The starting design was a 75-residue helical minibinder set against H/ACA ribonucleoprotein complex subunit 2 from Platyhelminthes, the flatworms.

Target sequence: MSDAENGTLNETEASIVEENPFASLSYEEKLQFACPIAQPMASEKLTKRLSKLMKKAKRNKMLSCGVKDAVKQIIKKKIPGILVIAGDVSPIDTVSHIPVICEENNIPYCYVPSRYDLGANFSSTASSLCVFIKPNEEYEDLFSKCRSAVDALPLPIH

Starting binder sequence: SMRRVETVIMLFKYLLRELKKYKHDAKKREEFEKVIEAHIKAAKAKRDEEMSDEEFKKMLRIIRDILFEIRMAAQ

Modelled complex:
């Protein structure tokens, strides 16, 4: 038996590691496969900035991955942060309740085009559906910049 | 290029994985599977050929359109 069973897998114990089919695609090419209702969508620049922030948060143990853990942090723990959702989730109903929770709790949130790119921020081979980034003094300036950029994104009409 | 053909093959295989995540009646699912598998076979037959920018963009549109049909036909 191989030694590599310790990884954080996607929410199901994926029986195989999925190849990232988008690995060689540009940002614009990836957007074609995202759900149209995955709004607000981070720009390419914001996506890269969020990726940098997620890596810092992971290093500081301030990153919550997955729908259950993110919701727990927001609702039960009342922890502030930024929530990032994959825009290519299938079916979208798996994450469609997340924006409502964020709005009710004043949590800035946005989508990024690909769950594979979202998951790559953890040095994992697994994809990720959503990530909650908690604030920390080690990256306060970057966090504030990201929060402001996410807050400035156009929201879908209600 | 040869990398583009491999990307197209991976994207059609991705459509098969996505298809399993949605509910469709059995006939509709079989129709999707047949179309996607035909595209995989055609792409594999051209593995050693370079794919132009225009061909690649066309294939991305085809893959996207099938994905949206899968989503729209879901129950």
């Amino acid at each position: 038996m191989s030694d590599a069973e310790n990884g954080t897998l996607n929410e199901t114990e994926a029986s195989i590691v999925e190849e990232n089919p988008f690995a060689s695609l540009s940002y614009e090419e990836k957007l074609q496969f995202a759900c149209p209702i995955a709004q607000p969508m981070a720009s390419e620049k914001l996506t890269k900035r969020l990726s940098k922030l997620m890596k810092k948060a992971k290093r500081n143990k301030m990153l919550s991955c997955g729908v259950k853990d993110a919701v727990k942090q927001i609702i039960k723990k009342k922890i502030p942060g930024i929530l990032v959702i994959a825009g290519d989730v299938s079916p979208i109903d798996t994450v469609s309740h997340i924006p409502v929770i964020c709005e009710e709790n004043n949590i800035p949130y946005c989508y990024v085009p690909s769950r594979y790119d979202l998951g790559a921020n953890f040095s994992s081979t697994a994809s990720s559906l959503c990530v909650f980034i908690k604030p920390n003094e080690e990256y306060e300036d970057l966090f504030s910049k990201c929060r402001s950029a996410v807050d400035a994104l156009p929201l879908p009409i209600h | 290029s040869m990398r583009r053909v491999e990307t197209v093959i991976m994207l059609f295989k991705y459509l098969l994985r996505e298809l399993k995540k949605y509910k469709h009646d059995a006939k509709k699912r079989e129709e999707f599977e047949k179309v996607i598998e035909a595209h995989i076979k055609a792409a594999k037959a051209k593995r050693d050929e370079e794919m132009s920018d225009e061909e690649f963009k066309k294939m991305l549109r085809i893959i996207r359109d099938i994905l949206f049909e899968i989503r729209m036909a879901a129950q």

All structures and outcomes here came from comparing computed predictions, and none was measured.

The binder faced the target with its first and third helices. Helix 1 followed the target loop running from E18 to L25 and reached the target's S90, R115 and Y116. Helix 3 lay against a target helix carrying E29, Q32 and F33. This binder was the initial working design, from which candidates were made and against which they were judged until one improved on it.

## Candidate 1

The mutations were T to Q at position 7 in helix 1 and F to S at position 68 in helix 3. T7 had hydrogen-bonded to target S24, while F68 only grazed target Q32 and A34.

The pair was predicted to be tolerated, with no real change, and was not kept. Q7 bonded to the backbone of target P21 and, along with binder L11, rested on target L25. S68 made no lasting contact. One hydrogen bond probably stood in for another.

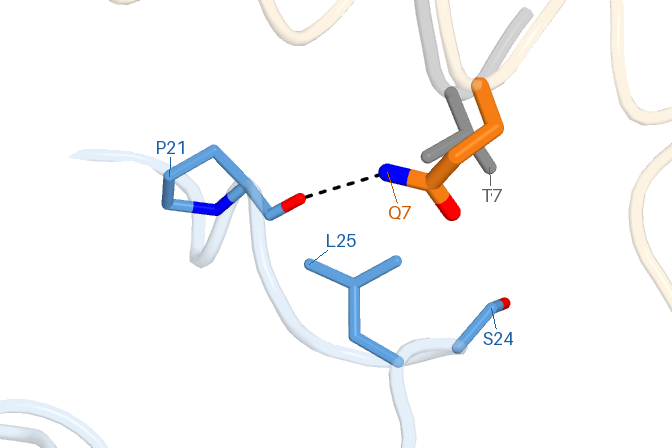
T to Q at position 7 near target P21, S24 and L25, with the old side chain gray, the new one orange and target residues blue. Each close-up shows one of several predicted models, with close polar atoms joined by dashes; the text counts only contacts that most of the models share.

## Candidate 2

M to K at position 10 in helix 1 came with K to Q at position 57 in helix 3. M10 had lain against target E19 and P21, and K57 had no regular partner.

This combination was predicted to be advantageous and became the working design. K10 lay against target E19, and Q57 hydrogen-bonded to target E29. Binder L11 also reached target L25, and binder R17 bonded to the backbone of target E19. A positive charge beside an acidic loop and an amide donating to a carboxylate both plausibly helped, though their shares could not be separated.

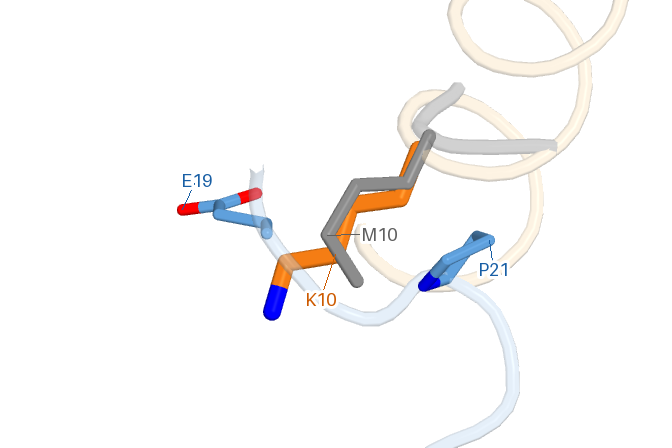
M to K at position 10, beside target E19 and P21.

## Candidate 3

Helix 1 received L to R at position 11 and K to D at position 21. L11 had nestled among target P21, F22 and L25, while K21 sat near the like charge of target R115.

The prediction was severely damaging, and the binder could not be placed reliably. Aspartate should suit a neighbouring arginine, so the likelier cause was the charge forced into the hydrophobic patch around position 11.

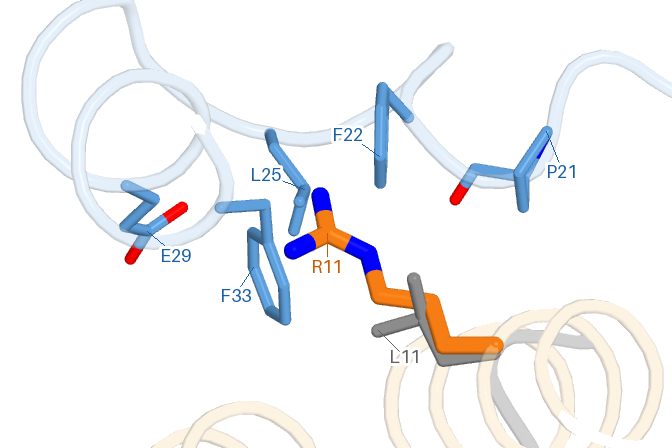
L to R at position 11, overlaid on the working design's pose, with target P21, F22, L25, E29 and F33.

## Candidate 4

This candidate combined R to T at position 17, L to A at position 60 and R to K at position 71. From helix 1, R17 had formed a salt bridge with target E18 and hydrogen bonds to target Y116 and the E19 backbone. In helix 3, L60 touched target E29, while R71 bonded to the backbone of target F33 and leaned on target C35.

Together they were predicted to be highly damaging. No dependable binding arrangement emerged. Threonine and alanine were probably too short to preserve the old contacts, and lysine keeps arginine's charge without its hydrogen-bonding geometry.

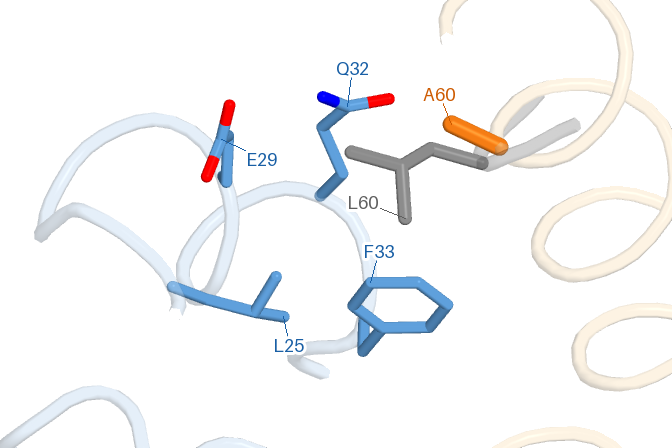
L to A at position 60, overlaid on the working design's pose, with target L25, E29, Q32 and F33.

## Candidate 5

R to M at position 17 and R to I at position 71 replaced the arginines that had held target E18, E19 and Y116 on one side and target F33 and C35 on the other.

A strongly damaging effect was predicted. The binder adopted a different pose, with M17 on target I37 and I71 just brushing target S96. These hydrophobic side chains could not reproduce the arginines' polar bonds, which may have fixed the binder's orientation.

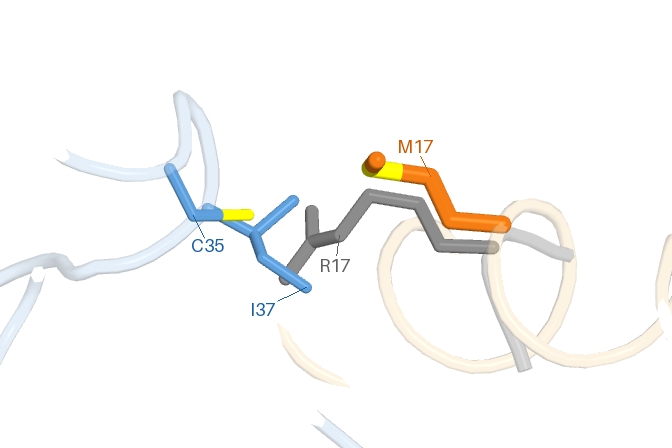
R to M at position 17, with the old binder overlaid on the new pose, near target C35 and I37.

## Candidate 6

The mutations were R to P at position 17, L to G at position 60 and R to P at position 71. On the target, R17 had engaged E18, E19 and Y116, L60 had met E29, and R71 had held F33 and C35.

The set was predicted to be very damaging, leaving no trustworthy pose. Beyond removing contacts, it probably destabilized both binding helices, since proline interrupts backbone hydrogen bonding and glycine adds flexibility.

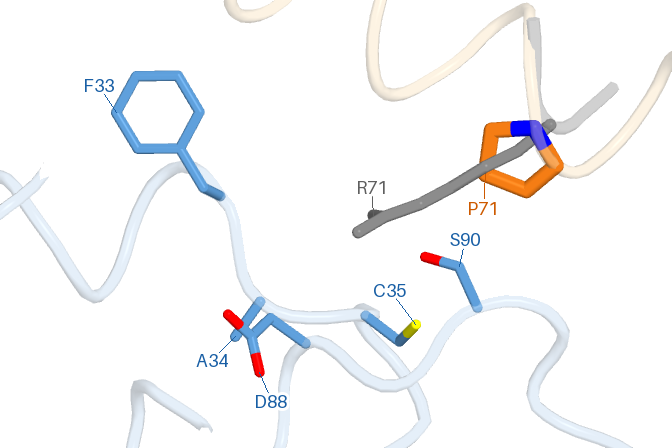
R to P at position 71, overlaid on the working design's pose, with target F33, A34, C35, D88 and S90.

## Candidate 7

K to H at position 21 was paired with L to F at position 60. K21 had been close to target R115, and L60 had rested on target E29.

The result was predicted to be severely damaging. H21 found no steady partner, whereas F60 spread across target L25, E29, Q32 and F33. Binder R71 gained contacts with target D88 and S90, but binder E18 lost its bond to S90, and binder Y22 stopped packing against target S90 and P91. The larger ring may have wedged the interface out of alignment, so that added local contact came at a cost elsewhere.

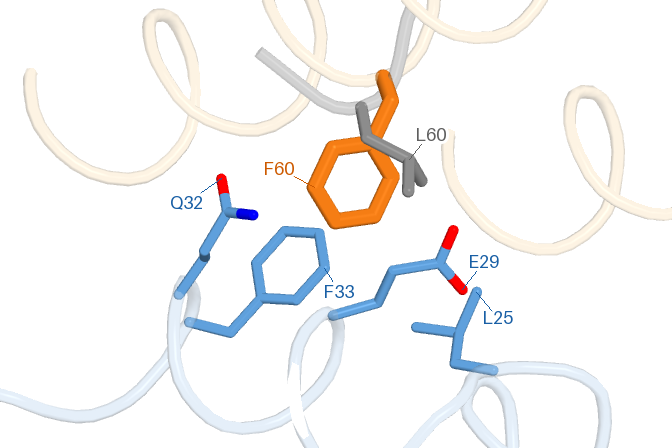
L to F at position 60, among target L25, E29, Q32 and F33.

## Candidate 8

Helix 3 took F to P at position 56 and L to D at position 60. F56 had covered target L25, and L60 had adjoined target E29.

These mutations were predicted to be deeply damaging, and the binder's placement became uncertain. Proline likely distorted the helix, while aspartate would have put a negative charge beside the target's glutamate.

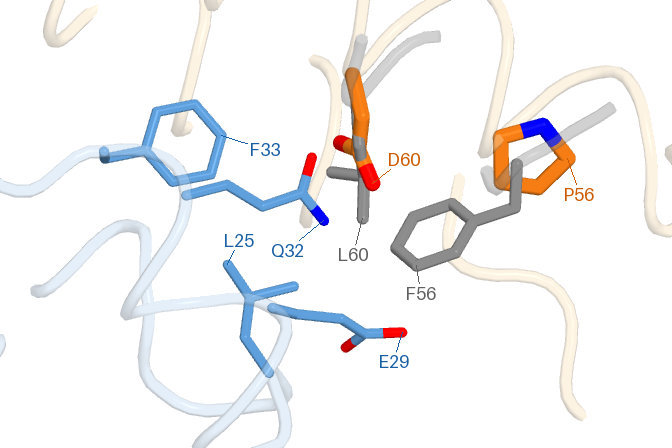
L to D at position 60 and F to P at position 56, overlaid on the working design's pose, with target L25, E29, Q32 and F33.

## Candidate 9

V to I at position 5 joined K to A at position 21 and I to A at position 63. V5, in helix 1, had no stable target contact, K21 neighboured target R115, and I63, in helix 3, touched target F33.

Predicted to be tolerated but essentially neutral, the set was not carried forward. I5 and A21 had no steady partners, and A63 still met target F33. Binder L11 traded target L25 for F33, and binder T7 lost its bond to target S24. Any relief of charge repulsion may have been offset by these small losses.

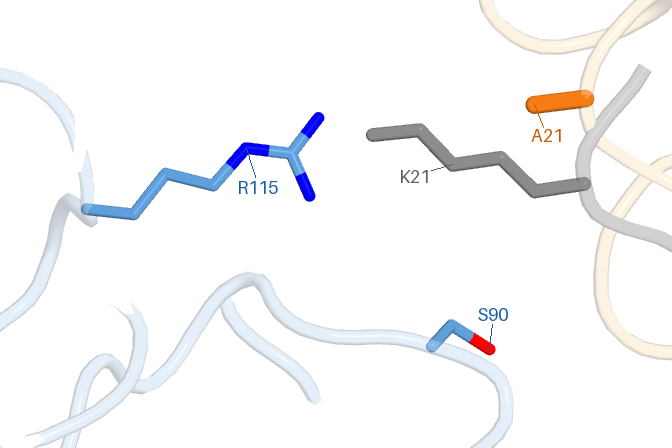
K to A at position 21, near target S90 and R115.

## Candidate 10

The mutations were K to Y at position 21, L to Q at position 67 and R to H at position 71. K21 had sat near target R115, L67 in helix 3 had pressed on target F33, and R71 had held target F33 and C35.

This candidate was predicted to be damaging. The pose shifted, leaving Y21 without a regular partner, Q67 scarcely reaching target F33 and H71 bonded to target S90. Binder Y14 gained a bond to target R115, but binder R17 and E18 lost theirs to target E19 and S90, respectively. A looser hold around target F33 probably let the binder slide.

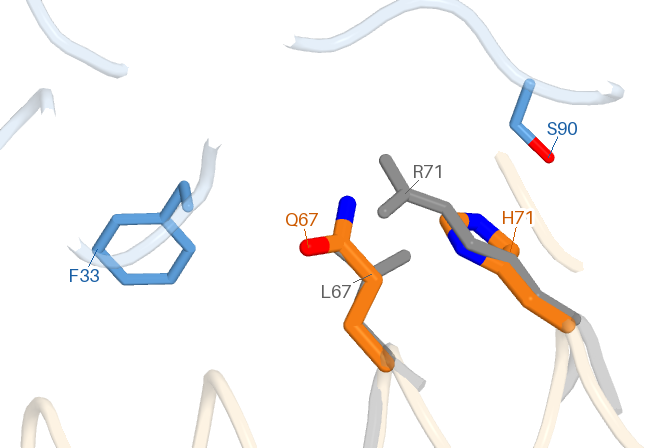
R to H at position 71 and L to Q at position 67, with the old binder overlaid on the new pose, near target F33 and S90.

## Candidate 11

Y to W at position 22 accompanied Q to T at position 57. Y22, in the loop after helix 1, had hydrogen-bonded to target S90 and lain against S90 and P91. Q57 had bonded to target E29.

The predicted effect was heavily damaging. Neither new residue kept a steady contact, and binder E18 lost its bond to target S90, although binder R71 picked up target D88 and S90. Tryptophan lacks tyrosine's hydroxyl and threonine lacks glutamine's reach, so either could have contributed.

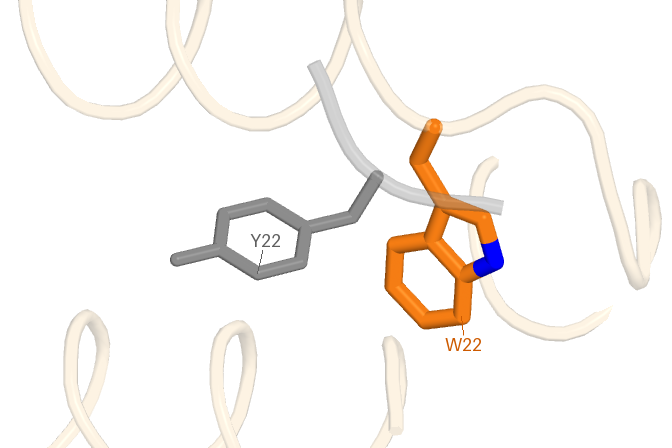
Y to W at position 22, with the old binder overlaid on the new pose and no target residue close enough to draw.

## Candidate 12

Y to K at position 14 was combined with R to A at position 71. The Y14 ring, in helix 1, had rested on target P21 and F22, and R71 had engaged target F33 and C35.

The pair was predicted to be severely damaging. In a shifted pose, K14 approached the positive charge of target R115, and A71 only skimmed target S90. Helix 1 also lost contacts with target E19 and L25. Lost aromatic packing, new repulsion and the missing arginine bond were all plausible causes.

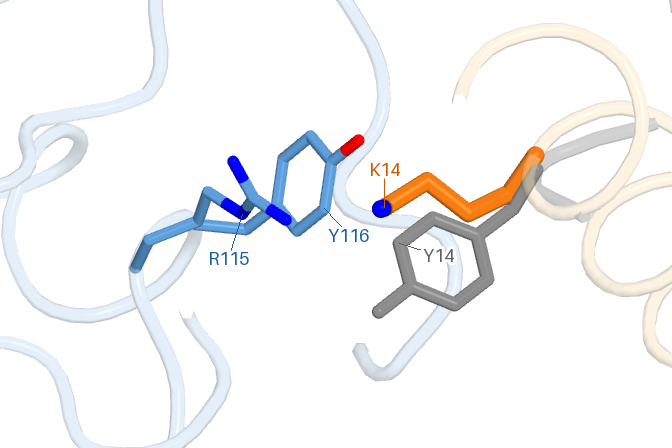
Y to K at position 14, with the old binder overlaid on the new pose, near target R115 and Y116.

## Candidate 13

This candidate carried R to M at position 3, L to D at position 11 and R to H at position 64. R3, in a loop, had no consistent target contact. L11 had touched target P21, F22 and L25, and R64, in helix 3, had lain along target Q32 and F33.

The combination was predicted to be highly damaging and gave no credible pose. As in candidate 3, a charge at hydrophobic position 11 was the leading suspect, though shortening residue 64 may also have mattered.

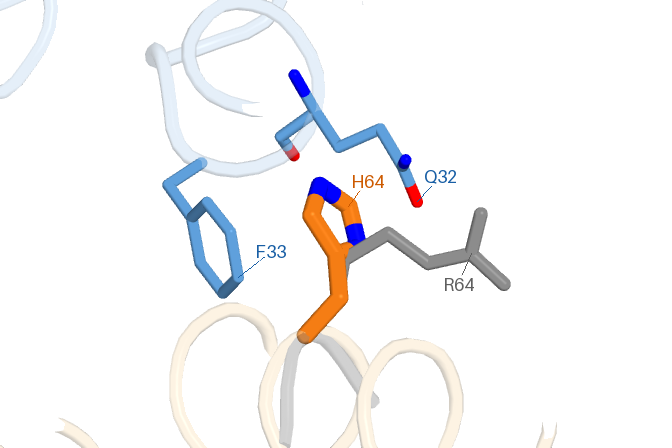
R to H at position 64, overlaid on the working design's pose, with target Q32 and F33.

## Candidate 14

R to K at position 17 came with K to Y at position 21 and R to L at position 71. On the target, R17 had bonded to E18, E19 and Y116, K21 had faced R115, and R71 had met F33 and C35.

A damaging outcome was predicted. K17 hardly reached target E18, Y21 had no lasting contact, and L71 settled on target S90. Binder F68 gained target F33, but binder L11, E18 and Y22 each lost contacts. Positive charge alone seemed unable to replace arginine's reach and hydrogen bonding at position 17, though that mutation was not isolated.

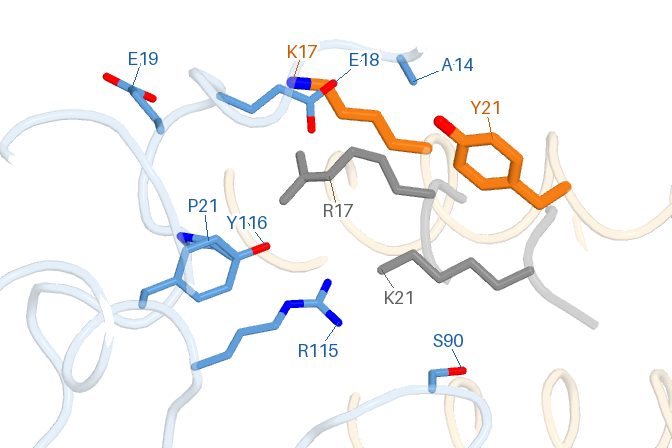
R to K at position 17 and K to Y at position 21, with target A14, E18, E19, P21, S90, R115 and Y116.

## Candidate 15

The binder received E to I at position 18 and R to V at position 64. Its E18, in helix 1, had hydrogen-bonded to target S90 and formed a salt bridge with target R115. R64 had leaned on target Q32 and F33.

The mutations were predicted to be very damaging, with no reliable placement of the binder. Isoleucine could offer neither polar interaction, and valine was probably too short to cover the target helix.

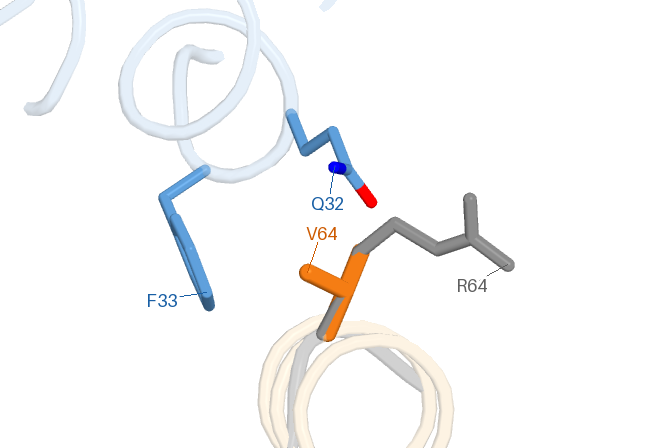
R to V at position 64, overlaid on the working design's pose, with target Q32 and F33.

## Candidate 16

Helix 3 carried F to R at position 56, Q to R at position 57 and R to M at position 71. On the target, F56 had touched L25, Q57 had bonded to E29, and R71 had held F33 and C35.

Overall, this was predicted to be damaging. R56 formed a salt bridge with target E29, R57 had no steady partner, and M71 lay on target S90. Binder Y22 lost its packing on target S90 and P91, and binder L67 left target F33. The new salt bridge apparently could not repay those losses.

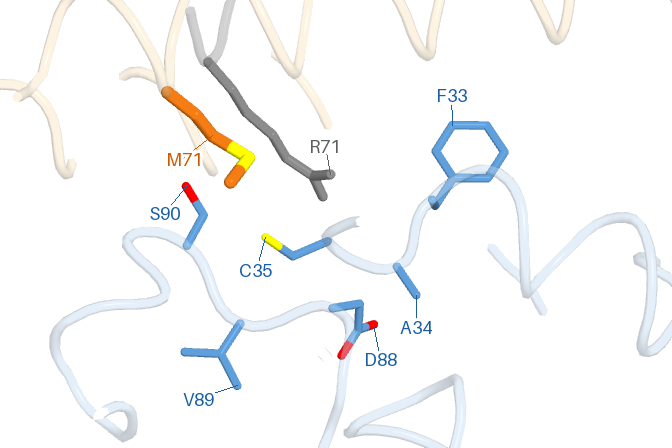
R to M at position 71, with target F33, A34, C35, D88, V89 and S90.

## Candidate 17

R to N at position 17 was paired with L to W at position 67. R17 had linked target E18, E19 and Y116, and L67 had sat against target F33.

The pair was predicted to be strongly damaging. N17 made no stable contact, while W67 touched target F33 and D88. Binder E18 lost target S90 and R115, and binder L11 lost target L25. Asparagine was likely too short, and the bulky tryptophan may have disturbed the fit further.

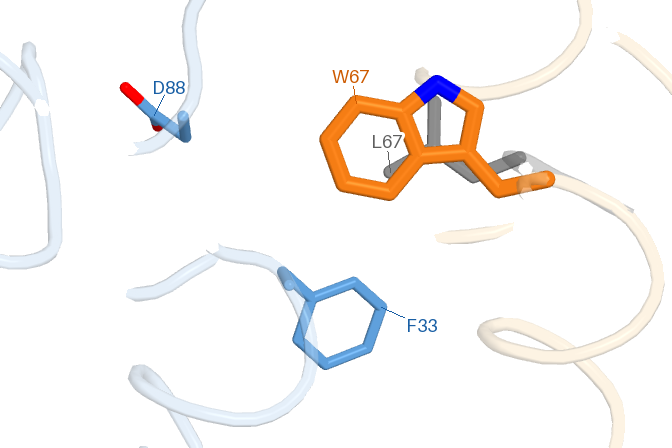
L to W at position 67, beside target F33 and D88.

## Candidate 18

The mutations were E to D at position 6, L to I at position 11 and I to A at position 63. E6, in helix 1, had no regular partner, L11 had contacted target P21, F22 and L25, and I63 had touched target F33.

This set was predicted to be advantageous and became the working design. D6 made no steady contact, I11 lay against target L25 and F33, and A63 retained F33. The branched isoleucine and smaller alanine may have fitted together better around that ring. The same alanine had brought no net gain in candidate 9, suggesting that its companions mattered, but no single mutation could be credited.

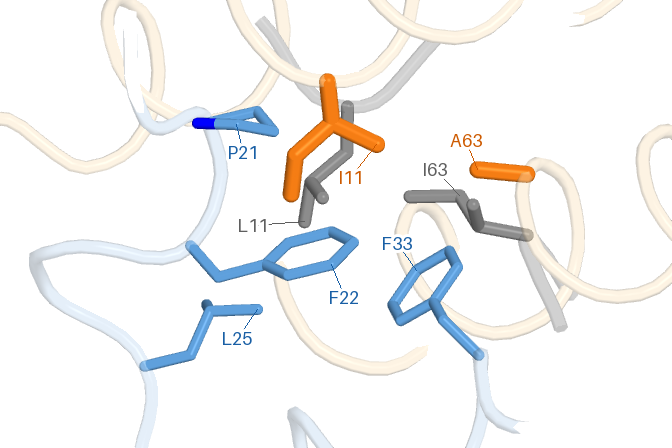
L to I at position 11 and I to A at position 63, with target P21, F22, L25 and F33.

## The resulting design and the target's preferences

Candidate 18 was the best design overall, with a predicted interface far better than that of the start. It held its own three mutations plus M to K at position 10 and K to Q at position 57. Its interface was modelled with confidence and included a salt bridge from binder K10 to target E19.

Final binder sequence: SMRRVDTVIKIFKYLLRELKKYKHDAKKREEFEKVIEAHIKAAKAKRDEEMSDEEFQKMLRIARDILFEIRMAAQ

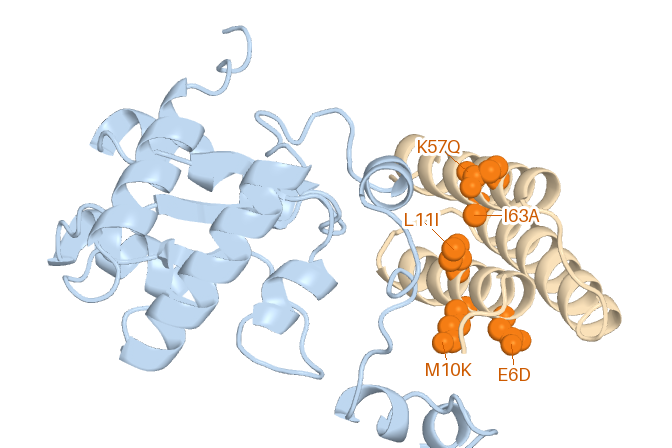
The whole final complex, with the target pale blue, the binder pale orange and side chains that differ from the start as orange spheres.

The predictions favored a hydrophobic centre over target P21, F22, L25 and F33. The binder supplied it with aromatic rings at positions 14 and 56, medium aliphatic side chains at 11, 60 and 67, and as little as alanine at 63. Around it, they favored well-matched polar partners: binder K10 and R17 for the target's acidic loop and Y116, binder E18 for target S90 and R115, binder Y22 for target S90 and P91, binder Q57 for target E29, binder R64 along target Q32, and binder R71 for the backbone of target F33. Binder positions 5, 6, 7, 21 and 68 appeared to allow some variation.

Because mutations always came in groups, advice on any one position remained an inference. With that caution, the predictions argued against charges at binder positions 11, 14 and 60, larger rings at 22, 60 and 67, proline or glycine within the binding helices, and replacing binder R17, E18 or R71.